# A nanobody against a Planctomycetota nucleotidyltransferase domain

The target is a nucleotidyltransferase domain-containing protein from a Planctomycetota bacterium, and the sequence used here may cover just one domain of it.

Target sequence: MYMKEFSTELLNEITKRLAESIHPERIYLFGSHAAGNADDDSDVDLLAVVPDTDRSTREIAIEGRSSLSDFLISFDLIVCTKSQFDRYVDVKNTIMNEVLCDGRLVYGS

The site combines an acidic patch, formed by the loop from D39 to D43 and the strand residues D45 and D76, with a more hydrophobic surface around Y88, I95 and M96. N93, T94 and E98 border that surface.

Starting nanobody: QVQLQESGGGLVQAGGSLRLSCAASGSISSIYKMTWYRQAPGKQREWVATMNRGGSTSYASSVEGRFTLSRDNAKNTVYLQMNSLKPEDTAVYYCNLLSGLFFYWGQGTQVTVSS

Modelled complex:
């Protein structure tokens, strides 16, 4: 088995399903996979930024995770609103700051 | 505010065992993720092991079969049991907690494995 379990093709399929399920404005990859030093067994860490909504972002995250339930790889999905992202992007030790500094945009703009 | 207290590092002979602890204090979400990283001199920090929010675990291939994560939810503590230690495991071990939208880091604990 090679690095193909986590590949560009897999990432594209993950983002396609998330786009169809939870309609994010954009999705970031962060953590060890974004830095390019991940083992194949490390989690895929994703942040999806959705439009502002009165829906719970926890409920949206559950919905997104459910759309990926048939994948065999380990992943973690966090959802925030655009307003939350903008509020915390410059605040150290937040997911938003992590994606600004070391993350990779993998869907949207 | 959450604070992390790492413990359990030290000097051990090759083939030996250590158990690291990462205890979180303060107000944390009941749903959190903890990750162990390590950094040896002259090397980049590397991922070691993760316990996800649901309690599932994953391990770097270099430690799988030798290291085991466990969690005591009542104490908000994650343990890393390290068996069959090798000199290559020598590093500073850091724990990282993701709770809500915030990351928290410990200061690290030194593990030294002598041959």

Numbering runs sequentially along each chain and follows no antibody scheme. All structures and binding effects here come from computer models, with nothing measured. Each variant is made from, and compared with, the current lead, which at first is the starting nanobody. Mutations are always in the binder.

## CDR1 and CDR2 at the acidic patch

N52T is annotated as affinity-neutral in the prediction. In CDR2, N52 hydrogen-bonds to target D43 and S74, whereas the shorter threonine only packs on D43. The pose shifts, and binder E64 no longer sits close to the like-charged target D41. That relief may offset the lost hydrogen bonds, and the lead is unchanged.

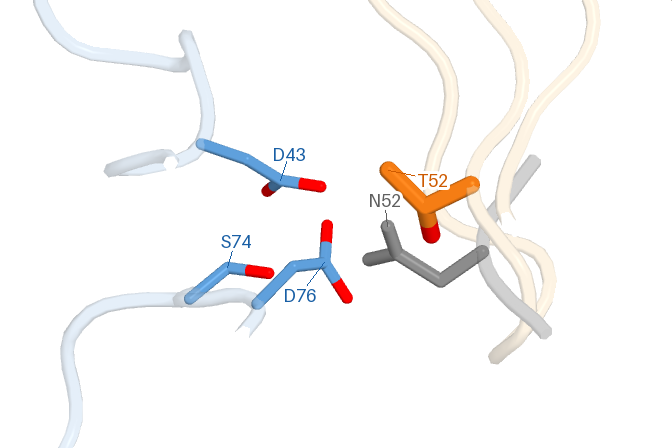
N52T near target D43, S74 and D76, with the old side chain in gray, the new one in orange and target residues in blue. Throughout, dashed lines are the polar contacts of just the one model drawn; a bond that most other predictions lack is treated as absent in the text.

S58P gives predicted affinity parity. This CDR2 serine only grazes target D41 and D43, while proline rests against target S42. The added packing brings no evident benefit, so serine stays.

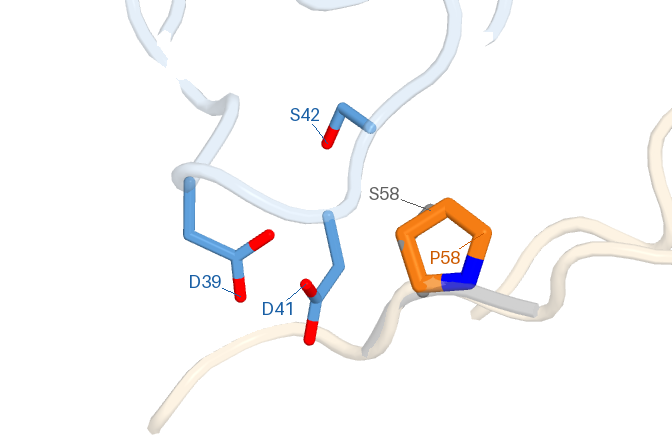
S58P near target D39, D41 and S42, with the old binder laid onto the new pose.

The R53S variant is predicted to bind about as strongly as the lead. R53, in CDR2, forms a salt bridge with target D76 but also lies near the positive target R65. Serine has no lasting contact, so attraction and repulsion disappear together and may cancel. Binder K33 now packs on D76, and binder N52 loses its hydrogen bond to target D43. Arginine is retained.

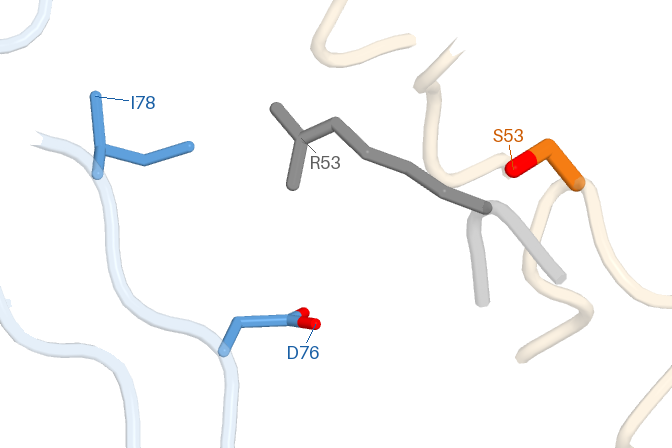
R53S near target D76 and I78.

K33N also comes out as neutral for predicted affinity. This CDR1 position trades a salt bridge with target D45 for a hydrogen bond to target D76, while binder L98 and L101 gain packing on target I78 and I95, respectively. A smaller polar residue seems acceptable among these aspartates, but it does not displace the lead.

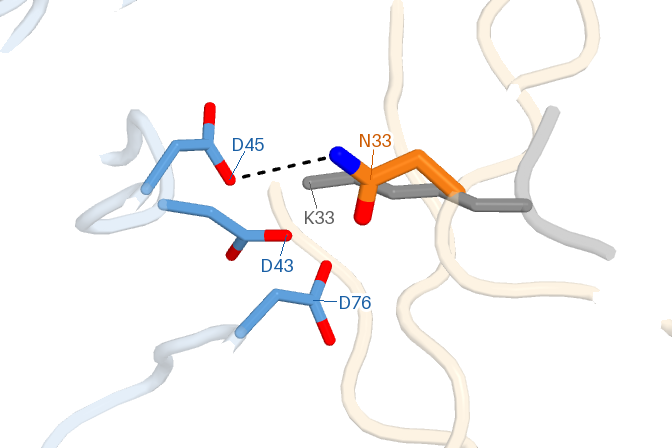
K33N near target D43, D45 and D76.

## CDR3 and the far end of CDR2

L101N brings a large predicted loss of affinity. The CDR3 leucine packs on target Y88 and M96, and its backbone hydrogen-bonds to that of target I95. With asparagine, the model cannot place the binder reliably, so there are no new contacts to interpret. A polar amide is presumably a poor partner for this hydrophobic surface, and the mutation is dropped.

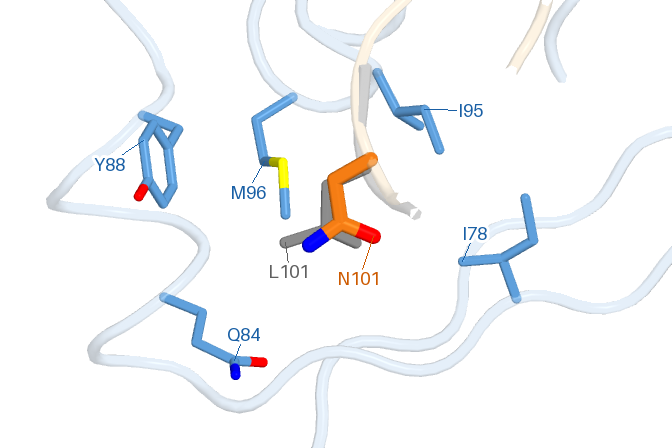
L101N with target I78, Q84, Y88, I95 and M96.

The F103K variant is expected to bind about as well as the lead. F103, in CDR3, packs on target N93, T94, I95 and E98 and makes a backbone hydrogen bond with N93. Lysine keeps that bond and the I95 packing, and forms a salt bridge with E98, while binder L98 loses contact with I95. The charge pair may simply compensate for lost packing, and the lead stands.

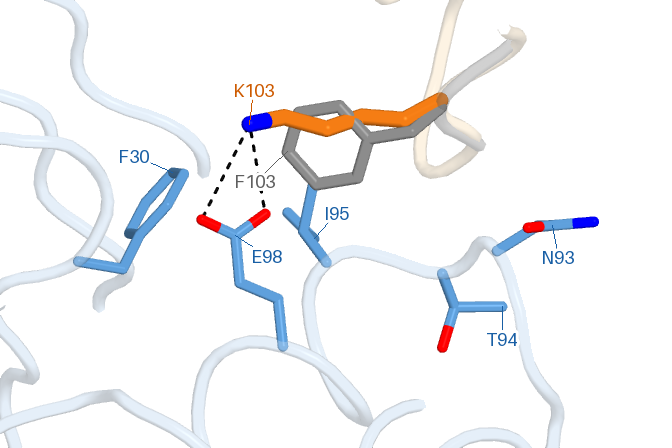
F103K near target F30, N93, T94, I95 and E98.

For Y59R, the predicted annotation is affinity-neutral. This CDR2 tyrosine has no consistent target contact. Arginine only brushes target D41, although neighboring binder S58 now packs on that residue. A positive charge merely near the acidic loop appears to add little, and it is not kept.

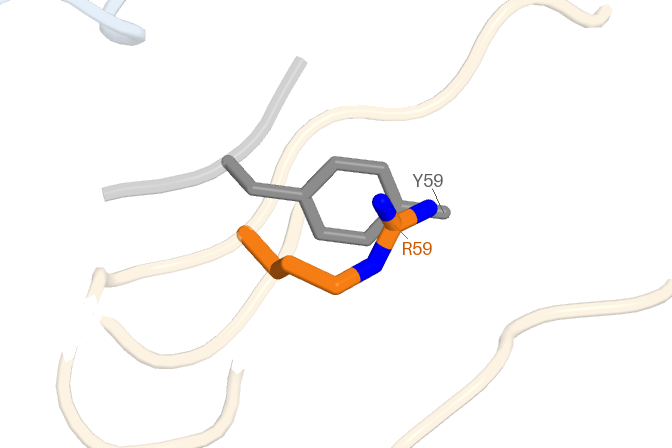
Y59R, with no target residue close enough to be drawn.

L101W yields a predicted affinity gain. Tryptophan preserves leucine's packing on target Y88 and M96 and the backbone bond with I95, and also reaches target C80 and Q84. Taken with the asparagine result, this suggests a surface that rewards broad hydrophobic coverage. L101W becomes the current lead.

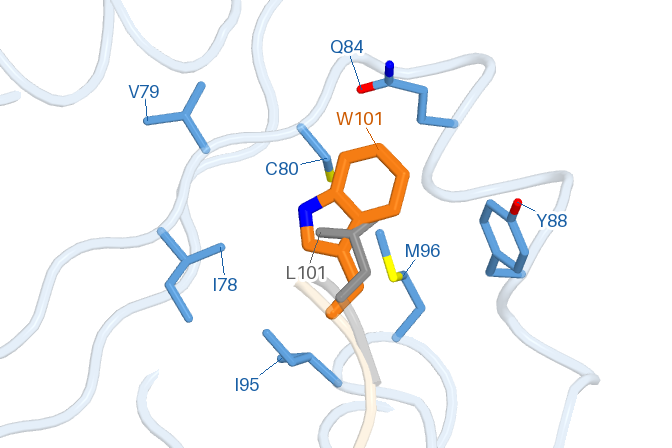
L101W with target I78, V79, C80, Q84, Y88, I95 and M96.

The F103S variant is predicted to bind more strongly than that lead. Here phenylalanine packs on target F30, N93, T94, I95 and E98. Serine gives up this packing, keeps the backbone bond with N93 and hydrogen-bonds to E98.

Other contacts change too. Binder K33 gains a hydrogen bond to the backbone of target D43, and framework Y37 packs on target S32 and bonds to its backbone. Binder R53 and E64 escape their like-charged target neighbors, R65 and D41, though binder L98 loses its packing on I95. Since the long lysine brought no gain, serine's small size may be what lets the nanobody settle better. The lead now carries L101W+F103S.

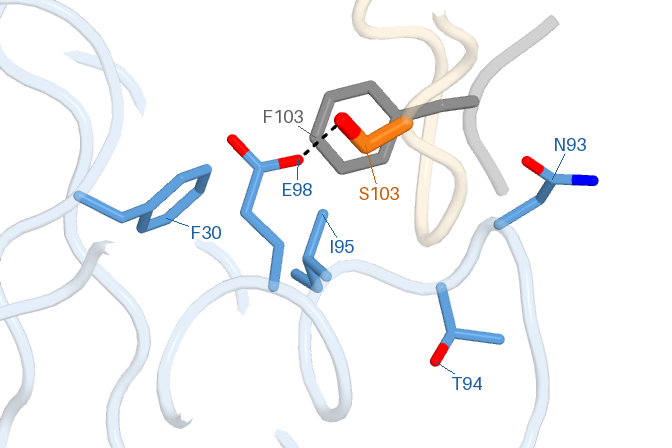
F103S near target F30, N93, T94, I95 and E98.

S103N is annotated as affinity-reducing in the model. Asparagine keeps both the backbone bond with target N93 and the hydrogen bond to E98, and adds packing on I95. The contacts do not explain the loss, although it fits a preference for a very small side chain. Serine remains.

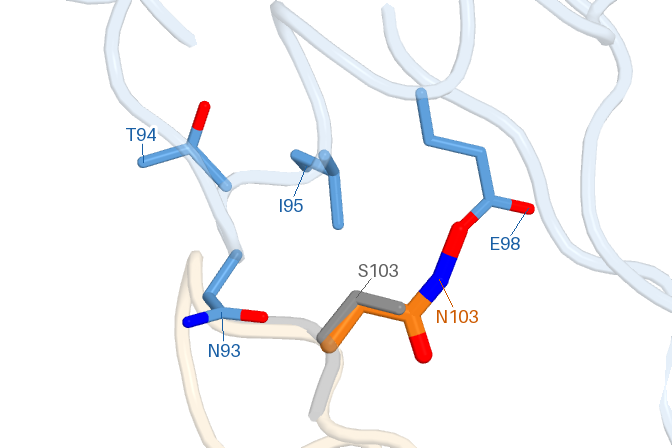
S103N near target N93, T94, I95 and E98.

Y104K leads to a predicted loss of affinity. The CDR3 tyrosine lies against target N93, which lysine scarcely reaches, and binder F102 moves its packing from target T94 to N93. A flexible, charged chain may support this part of the loop less well than a flat ring. The lead keeps tyrosine.

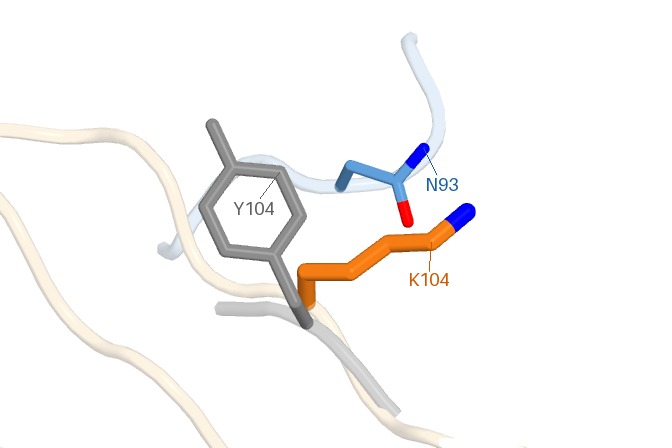
Y104K beside target N93.

## The acidic patch and the CDR3 flanks

The K33Y variant is predicted to bind far less strongly. In the current lead, this CDR1 lysine packs and forms a salt bridge with target D45, and hydrogen-bonds to the backbone of D43. Tyrosine leaves the model without a dependable binding arrangement. Asparagine was tolerated in the starting design, so ring bulk is a likelier cause than loss of charge alone. Lysine stays.

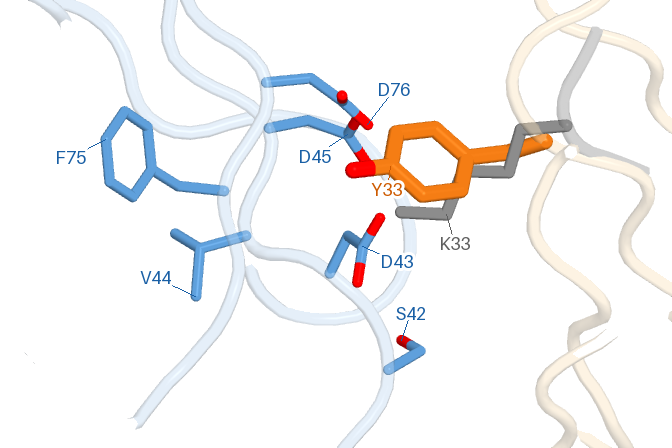
K33Y laid onto the earlier design's pose, with target S42, D43, V44, D45, F75 and D76.

T50I is annotated as strongly affinity-reducing in the prediction. Both threonine and isoleucine pack on target S42 from CDR2, but the surroundings rearrange. Binder K33 and N52 lose their hydrogen bonds to the backbone of target D43, and N52 also loses its packing there. K33 forms a salt bridge with D43 instead, while binder Y37 and Q44 pick up target G31 and G36, respectively. The larger, nonpolar side chain may disturb the fit against this polar loop, and it is discarded.

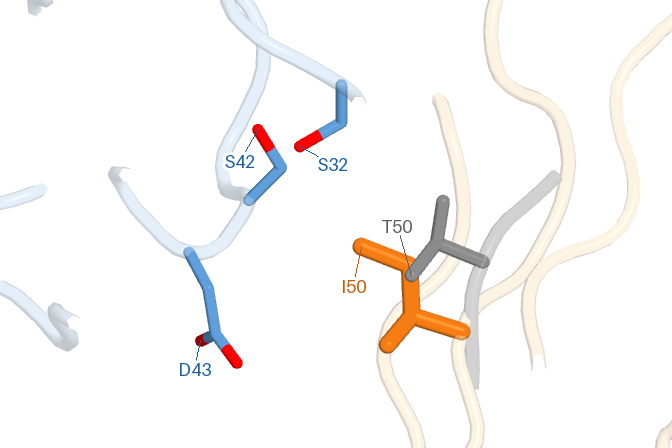
T50I near target S32, S42 and D43.

Y104R produces a large predicted affinity loss. Arginine packs on target N93 as tyrosine does, so the local contact offers no explanation. Farther away, binder K33 swaps its bond to the target D43 backbone for a salt bridge, binder T50 leaves target S42, and framework W47 slides from target D40 to D41 and S42. With lysine also disfavored, position 104 seems to prefer its ring to a positive chain. The lead is unchanged.

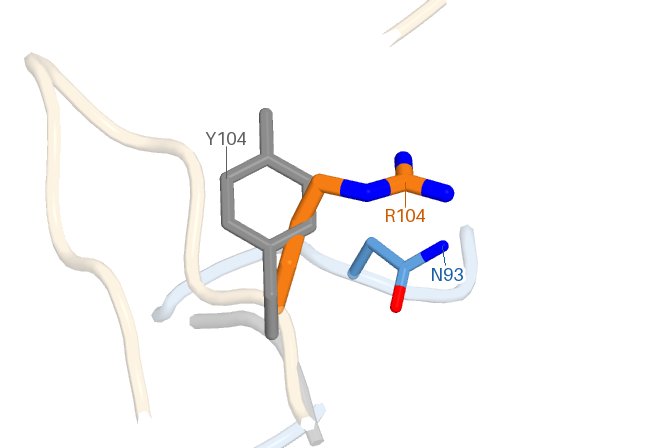
Y104R beside target N93.

The G100V variant is expected to bind much more weakly. Either residue at this CDR3 position makes only faint contact with target I78 and I95. Binder K33 and N52 lose their bonds to the target D43 backbone, K33 again switches to a salt bridge, and binder W47 replaces T50 on target S42. Glycine may permit a loop shape that branched valine cannot adopt, and it is retained.

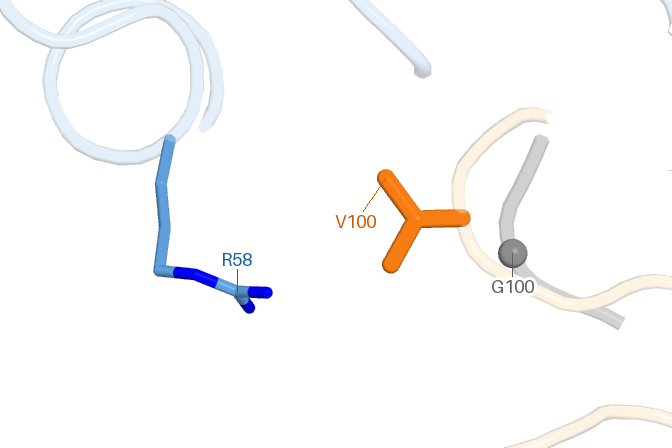
G100V with target R58.

The modelled annotation for R53K is affinity-reducing. This CDR2 arginine packs on target D76 and forms a salt bridge with it, while lysine holds no stable contact despite having the same charge. Binder K33 makes the same switch at target D43, T50 leaves target S42, W47 moves from target D40 to D41, and binder E46 meets target N37. Serine was tolerated earlier, when arginine also faced target R65. With that repulsion gone, losing the D76 bridge may now have a net cost. Arginine stays.

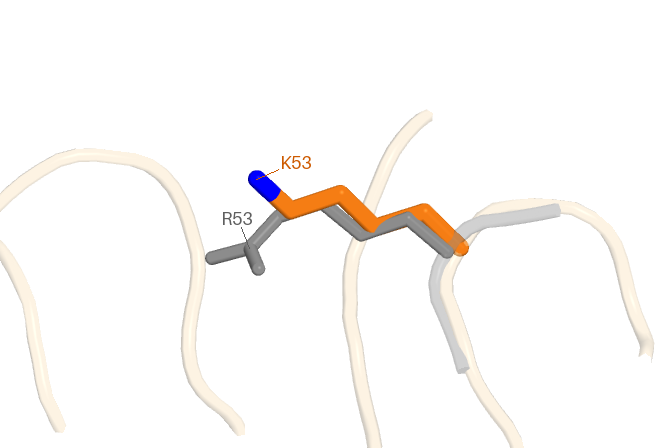
R53K with the old binder laid onto the new pose and no target residue close enough to be drawn.

## What this target wants from a binder

The best design overall is L101W+F103S. Its predicted binding is far better than that of the starting nanobody, and its interface is modelled with moderate confidence.

Final sequence: QVQLQESGGGLVQAGGSLRLSCAASGSISSIYKMTWYRQAPGKQREWVATMNRGGSTSYASSVEGRFTLSRDNAKNTVYLQMNSLKPEDTAVYYCNLLSGWFSYWGQGTQVTVSS

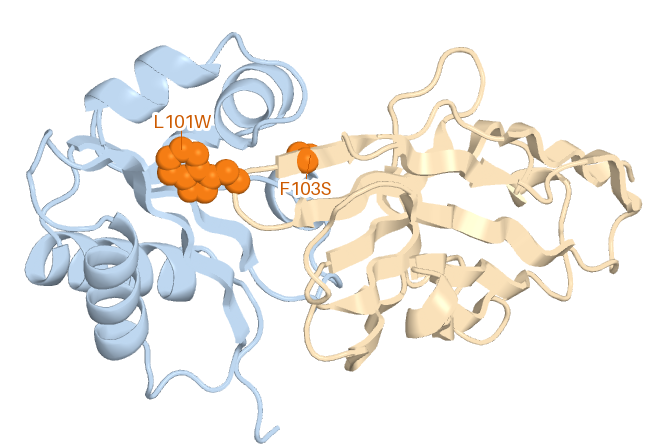
The whole final complex, with the target in pale blue, the binder in pale orange and the side chains that differ from the start as orange spheres.

In CDR3, the predictions favor a large hydrophobic ring at binder position 101, covering target C80, Q84, Y88 and M96. They favor a small serine at 103, hydrogen-bonded to target E98, along with glycine at 100 and tyrosine at 104 against target N93.

At the acidic patch, they favor keeping binder K33 paired with target D45, R53 with target D76, and the compact, polar T50 against target S42. Hydrogen bonds from binder K33 and N52 to the target D43 backbone accompany the best design, and several variants predicted to be weaker lose one or both even as they gain a salt bridge.

The changes predicted to be worth avoiding are a polar amide at binder position 101, extra bulk at 33, 50, 100 or serine 103, a positive chain at 104, and lysine in place of R53. Adding positive charge near an acidic target residue is not enough by itself to improve predicted binding.